Designing a nanobody against a HEPN domain protein

The nanobody covers a mostly helical surface of a HEPN domain-containing protein from Aquificota, where leucines and aromatic rings lie among glutamates, lysines and other polar residues. All structures and outcomes here are computed rather than measured, so real binding may differ.

Target sequence: MPSFKDFEKIADCLEEQSRIFPQSQREVALRRAISTIYYGVFWELRDRLRKRGHKIRERQPHSKILKILSTDFPEIHPLMEELKRWRELADYQSNWKPDLKKFLQVKYLAKLILEGV

Starting nanobody: EVQLVESGGGLVQAGDSLRLSCTASGRTRFLLETAWFRQAPGKEREFVSVIRKFDRETDYADSVRGRFSISADSAKNTVYLQMNSLKPEDTAVYYCAVSHRAPDEPGTDRSDFSHWGQGTQVTVSS

Structure prediction before any mutation:
């Protein structure tokens, strides 16, 4: 099963390679890097929460994780909601523009979430 | 829980400087933005300045830009507002506020902040 470290390595590679791309391709690479960090956190949290005894089915696992965080890790819940919002911007919002600072902020947020669970 | 303790208010004359402090205690690890707001008698509470923990990015209300400076000491969980060239119009109760949010741009609206201090009075006489 892929770990957060596996996702982070791929995201870092995407950001690093984006530096030599034309602007439009750099944008695509950075959007994918941000989304990859989100899914890395999602996979890691699902695994850790299952190991704590939570029943997280393959159907609608994102909402279940947020519900568990809201009750068991209330300080982490708003951080995960914010990370999900960052992923939604990267995946779906055409007039939003990524850059290195935004990618680093997403990684900082991921670190805080995983250190608290 | 988070507790915010403000200090440094007082009575000064126009042209003077003051430094306000906001010290956070409790569960401070996830406080990602700290801001100063102020409220003059009979007026709405208005934004003064904000600092984002991640990269120390700052923003200021136009009325204080160039005169006020926000900074942070992470080791002391303290955010400062250095207020220079004070004017009678700066007279207000100054409030510290914090947020658990990590927005794309620093928050400047009251609704962006979840915890508030009790305020410290700043009075600038002419």
């Amino acid at each position: 099963m892929p770990s957060f470290k596996d996702f982070e390595k791929i995201a870092d590679c995407l950001e690093e390679q984006s530096r030599i791309f034309p602007q439009s391709q750099r944008e695509v690479a950075l959007r994918r890097a941000i989304s990859t960090i989100y899914y890395g956190v999602f996979w890691e949290l699902r695994d850790r929460l299952r190991k704590r005894g939570h029943k997280i089915r393959e159907r609608q696992p994102h909402s279940k994780i947020l519900k568990i965080l809201s009750t068991d890790f209330p300080e982490i819940h708003p951080l995960m909601e914010e990370l999900k919002r960052w992923r939604e911007l990267a995946d779906y919002q055409s007039n939003w523009k990524p850059d290195l600072k935004k990618f680093l902020q997403v990684k900082y947020l991921a670190k805080l979430i995983l250190e608290g669970v | 829980e988070v507790q915010l303790v403000e200090s440094g208010g007082g009575l000064v004359q126009a042209g003077d400087s003051l430094r306000l402090s906001c010290t956070a205690s409790g569960r401070t690890r996830f406080l990602l933005e700290t801001a100063w707001f102020r409220q003059a008698p009979g007026k709405e509470r208005e934004f003064v300045s904000v600092i984002r923990k991640f990269d120390r990015e700052t923003d200021y209300a136009d009325s204080v830009r160039g005169r006020f400076s926000i900074s942070a000491d992470s080791a002391k969980n303290t955010v400062y507002l250095q207020m220079n060239s004070l004017k009678p119009e700066d007279t207000a109760v100054y409030y510290c506020a914090v947020s658990h949010r990590a927005p794309d741009e620093p928050g400047t609206d009251r609704s962006d902040f979840s915890h508030w201090g009790q305020g410290t009075q700043v009075t600038v006489s002419s």

Numbering runs sequentially along each chain, not by an antibody scheme. Each variant is compared with the parent sequence, the best design so far.

Problem: Can you assess whether H100Y/G107S makes a better or a worse binder?

Solution: A better binder, by prediction. In CDR3, His100 rests against the target's Pro78, while the larger Tyr100 also reaches its Glu75. Binder position 107 makes no lasting contact before or after. The tyrosine's reach may help, but the substitutions are not tested separately. Both enter the parent sequence.

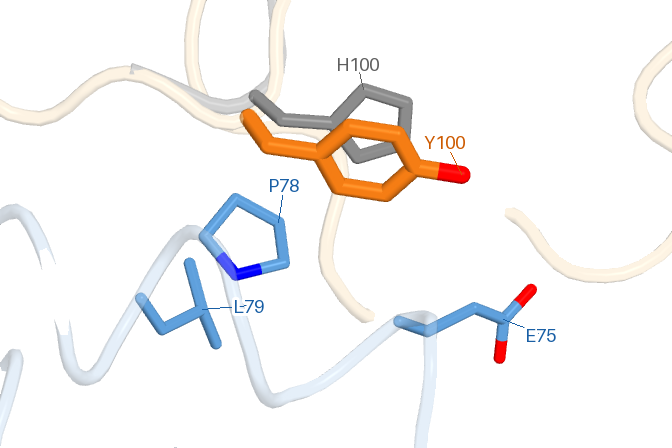
H100Y is shown with the old side chain gray, the new one orange, and target residues Glu75, Pro78 and Leu79 blue. The close-ups each come from a single predicted structure, whose polar contacts are dashed; the text counts only contacts that most of the models share.

Problem: Judge the F30M variant: does binding drop?

Solution: Yes, predicted binding drops. Phe30 in CDR1 lies against Glu75, Ile76, Leu79 and Leu112 of the target. Methionine keeps the hydrophobic partners but loses Glu75, suggesting that a flexible chain covers this patch less well than a flat ring. Phe30 stays.

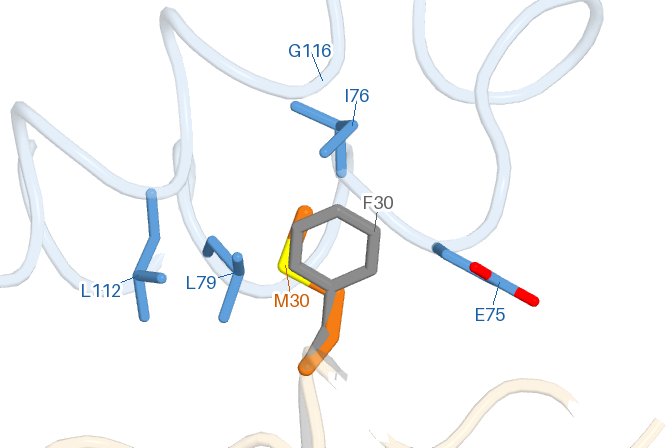
F30M is shown beside target residues Glu75, Ile76, Leu79 and Leu112.

Problem: Does F30V make the nanobody bind better?

Solution: No, it is predicted to bind worse. Of the ring's target partners, the small valine keeps only Leu79, and the binder's Tyr100 loses Glu75. New hydrogen bonds from the binder's Arg29 and Ala102 apparently cannot replace that packing, and the variant is dropped.

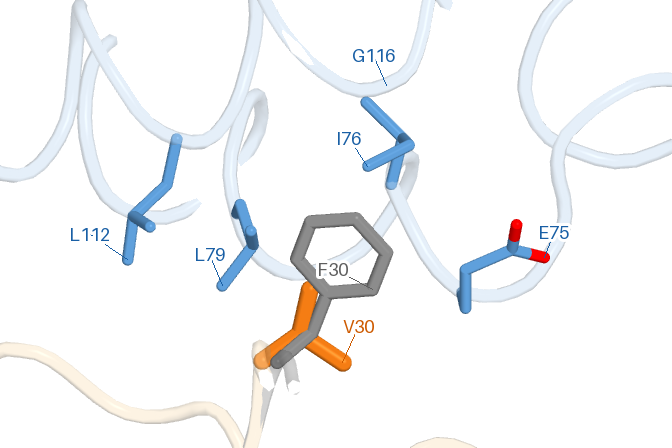
F30V is shown with the target's Ile76, Leu79 and Leu112.

Problem: Does F30P/P103A reduce affinity for the target?

Solution: Yes, predicted affinity falls sharply. In the parent sequence, Phe30 covers the hydrophobic patch and the backbone of Pro103 hydrogen-bonds to the target's Gln105. The variant cannot be placed reliably, so its contacts are unknown. Besides removing a ring, these substitutions could reshape both loops, since proline constrains a backbone. Neither is kept.

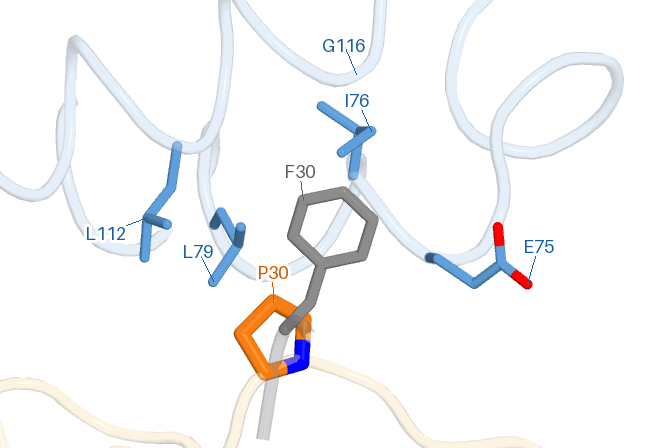
F30P is shown near target residues Ile76, Leu79 and Leu112.

Problem: Would you expect a better or a worse binder from F54N/D55T?

Solution: A worse one is predicted. In CDR2, Phe54 spans the target's Leu104, Gln105 and Tyr108, whereas asparagine meets only Tyr108. Thr55 touches the target's Lys101 but lacks the salt bridge Asp55 makes there, and the binder's Arg52 loses its hydrogen bond to Gln105. Lost packing and lost charge pairing may both matter. The parent sequence stands.

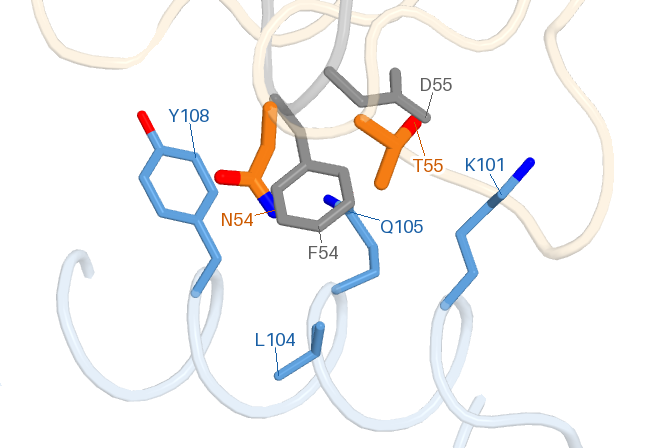
F54N/D55T is shown with target residues Lys101, Leu104, Gln105 and Tyr108.

Problem: Consider R29H/R101E: does binding drop?

Solution: Yes, computed binding drops steeply, and no dependable arrangement emerges. The binder's Arg29 and Arg101 form salt bridges with the target's Glu115 and Glu82, respectively. Histidine is mostly neutral, and glutamate would probably repel Glu82 even with the target's Arg85 nearby. Either substitution could be responsible, and both arginines stay.

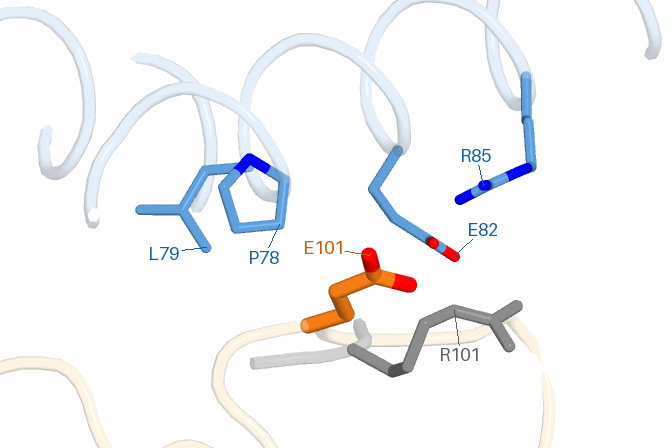
R101E, overlaid on the parent sequence's pose, is shown near the target's Glu82 and Arg85.

Problem: A quick question: does F30I improve binding?

Solution: No, predicted binding is far worse. Isoleucine holds the target's Glu75 and Leu79 but loses Ile76 and Leu112, while the backbone of the binder's Ala102 gains a hydrogen bond. A branched chain seems a poor replacement for the ring, though the contacts do not explain why it fares worse than valine. Phe30 remains.

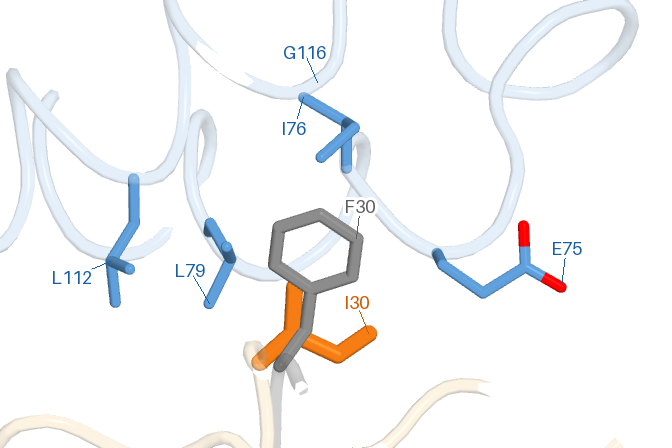
F30I is shown beside target residues Glu75, Ile76, Leu79 and Leu112.

Problem: Does A102S reduce the nanobody's affinity?

Solution: No, it raises the predicted affinity. Ala102 in CDR3 touches the target's Leu109 and bonds through its backbone to the target's Trp86 and Gln105. Serine gives up Leu109, keeps those hydrogen bonds and adds one from its hydroxyl to Gln105, the likely source of the gain. The binder's Leu32 also reaches the target's Tyr108. A102S joins the parent sequence.

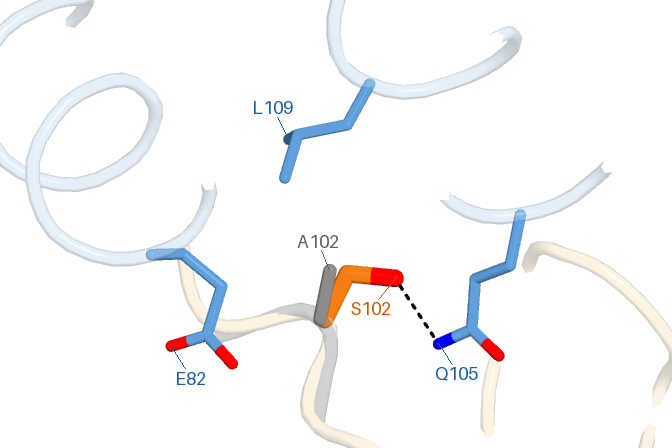
A102S is shown with the target's Glu82, Gln105 and Leu109.

Problem: Does R52E/Y100L turn this into a better or a worse binder?

Solution: A far worse binder is predicted, with no trustworthy placement. Arg52 hydrogen-bonds to the target's Gln105, and Tyr100 covers the target's Glu75 and Pro78. Glutamate might relieve repulsion from the target's Lys101, but both replacements are shorter and may miss those partners. Their effects cannot be separated, and neither is adopted.

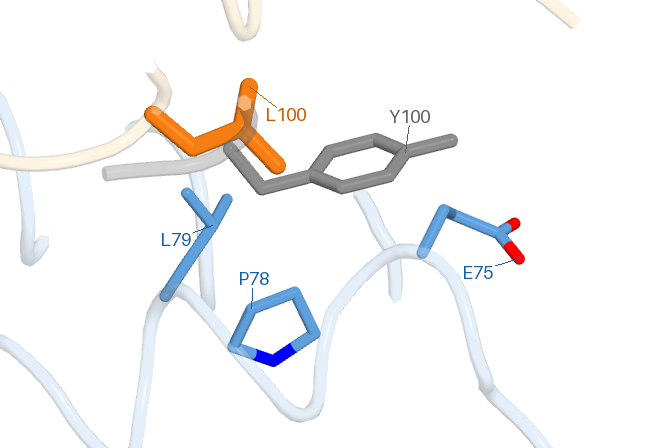
Y100L is shown near target residues Glu75, Pro78 and Leu79.

Problem: Judge F54S: does binding fall?

Solution: Yes, modelled binding falls a long way. Serine still touches the target's Tyr108 and hydrogen-bonds to its Gln105, but the ring's packing against Leu104 and Gln105 disappears. The binder's Ser102 and Pro103 also lose their backbone bonds to Gln105. Phe54 may therefore support CDR3's contacts as well as its own, and it is retained.

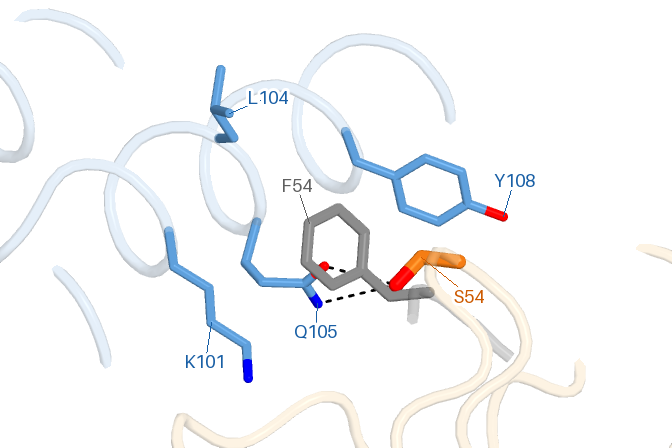
F54S is shown with the target's Leu104, Gln105 and Tyr108.

Problem: Does K53R make the nanobody bind better?

Solution: No, predicted binding stays about the same. Lysine and arginine are both positive, and each only grazes the target's Tyr108, so the interface probably changes little. The parent sequence keeps Lys53.

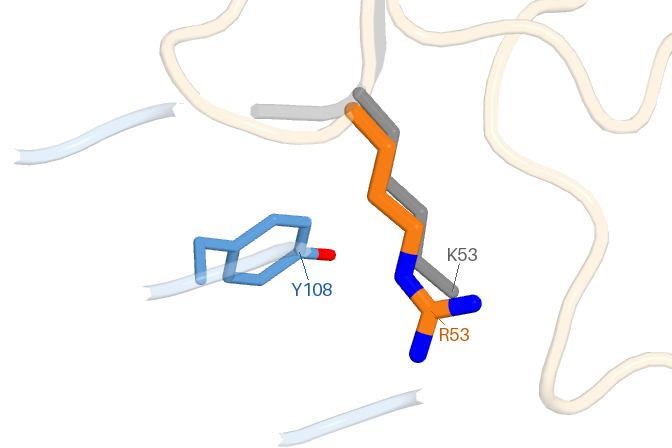
K53R is shown beside the target's Tyr108.

Problem: Does K53P/F54Y reduce affinity?

Solution: Yes, expected affinity is greatly reduced, and the variant's position on the target is uncertain. Lys53 makes little contact, but proline could distort CDR2. Tyrosine adds a hydroxyl that may not fit where Phe54 meets the target's Leu104, Gln105 and Tyr108. Neither explanation is isolated, and the variant is set aside.

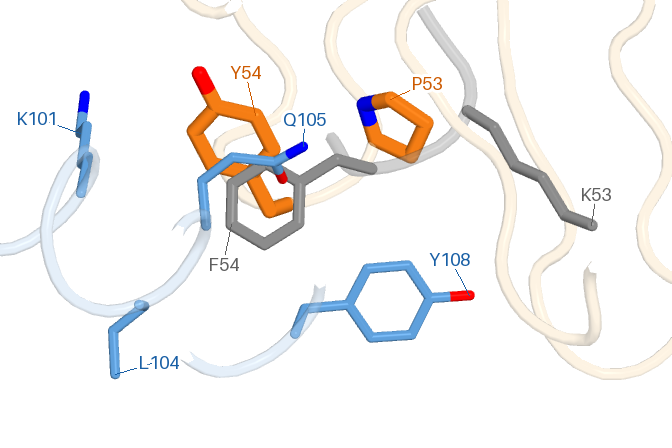
K53P/F54Y is shown with target residues Leu104, Gln105 and Tyr108.

Problem: Can you say whether S102T gives a better or a worse binder?

Solution: Neither, as the prediction is comparable. Threonine preserves serine's hydrogen bonds, adds a backbone bond to the target's Glu82 and touches its Leu109. The extra contacts bring no clear gain, which suggests that the shared hydroxyl is what counts. Ser102 stays.

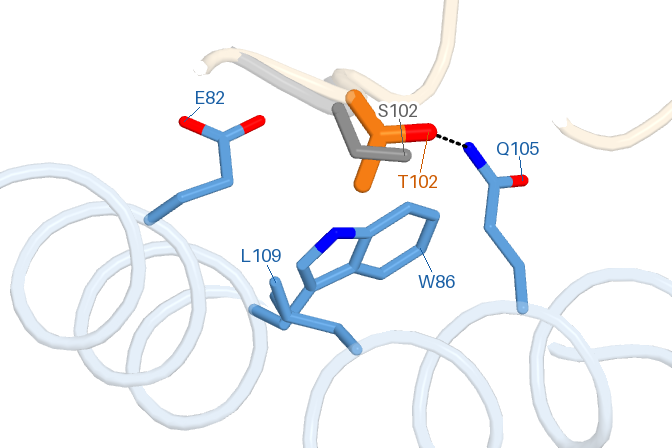
S102T is shown among target residues Glu82, Trp86, Gln105 and Leu109.

Problem: Weigh up Y100M/R101N: does binding drop?

Solution: Yes, predicted binding drops heavily. Met100 keeps the target's Pro78 but loses its Glu75. Asn101 only brushes the target's Pro78, Glu82 and Arg85, giving up arginine's packing and its salt bridge to Glu82. The binder's Leu32 also leaves the target's Leu79. These losses probably add up, and neither substitution is kept.

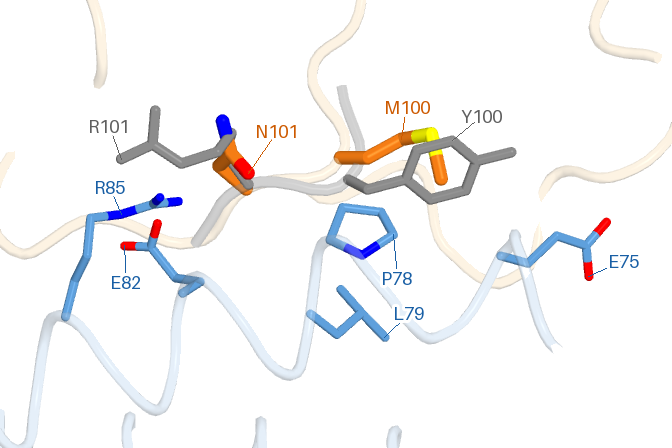
Y100M/R101N is shown with the target's Glu75, Pro78, Glu82 and Arg85.

Problem: Does D104V strengthen binding?

Solution: No, computed binding is much weaker. Asp104 in CDR3 hydrogen-bonds to the target's Trp96 and forms a salt bridge with its Lys102. Valine still lies against the target's Trp86 and Lys102 but can make neither polar interaction, and some packing elsewhere is lost. The site appears to need the carboxylate, so Asp104 remains.

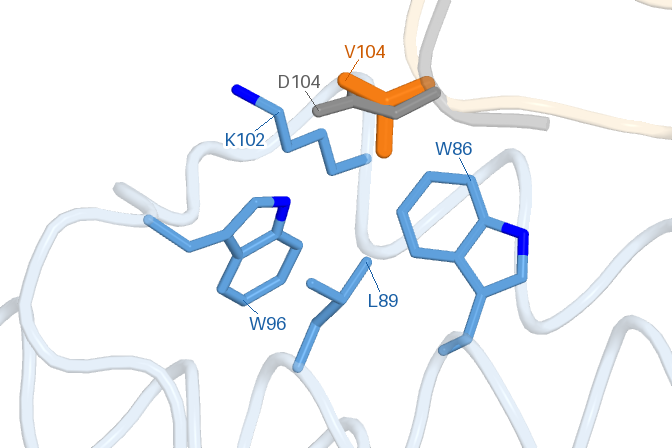
D104V is shown beside target residues Trp86, Trp96 and Lys102.

Problem: Does F30N/S102D lower affinity?

Solution: Yes, predicted affinity is far lower, and no reliable complex emerges. Asparagine puts a small polar group where Phe30 covers hydrophobic target residues. Aspartate replaces the hydroxyl bonded to the target's Gln105 with a negative charge near its Glu82. Either could be costly, and the parent sequence is unchanged.

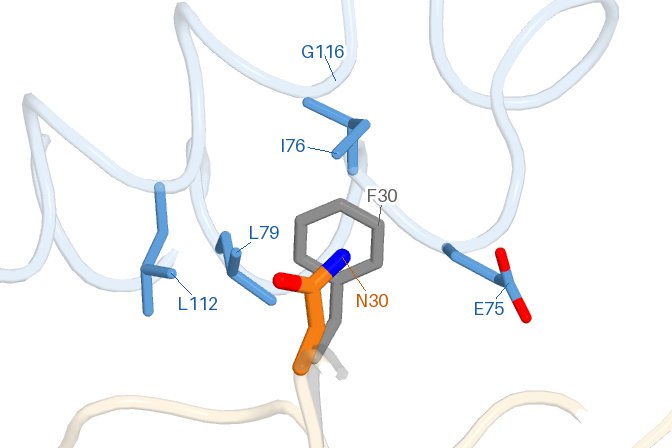
F30N, overlaid on the parent sequence's pose, is shown with the target's Ile76, Leu79 and Leu112.

The best design carries H100Y/A102S/G107S. It is predicted to bind far better than the starting nanobody, with a confidently modelled interface.

Final sequence: EVQLVESGGGLVQAGDSLRLSCTASGRTRFLLETAWFRQAPGKEREFVSVIRKFDRETDYADSVRGRFSISADSAKNTVYLQMNSLKPEDTAVYYCAVSYRSPDEPSTDRSDFSHWGQGTQVTVSS

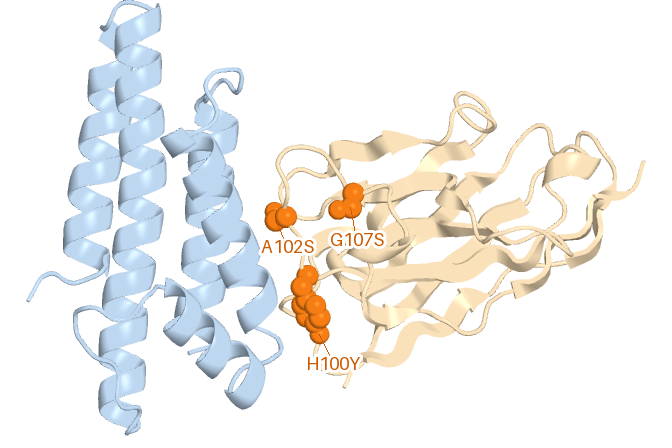
The final complex is shown with the target pale blue, the binder pale orange and the side chains changed by H100Y/A102S/G107S as orange spheres.

What, then, does this target want? The predictions favor phenylalanine at binder position 30, over the target's Ile76, Leu79 and Leu112, and at position 54, against its Leu104, Gln105 and Tyr108. In CDR3 they favor a small hydroxyl side chain at 102, serine or threonine, to bond with the target's Gln105, and aspartate at 104 to meet its Trp96 and Lys102. With evidence only from paired substitutions, they also favor the binder's Tyr100 for packing, Arg52 for hydrogen bonding, and Arg29, Asp55 and Arg101 facing opposite charges.

Binder position 53 accepts lysine or arginine. The predictions argue against trading either phenylalanine for a smaller side chain, against removing salt bridges and, less certainly, against introducing proline into the contacting loops.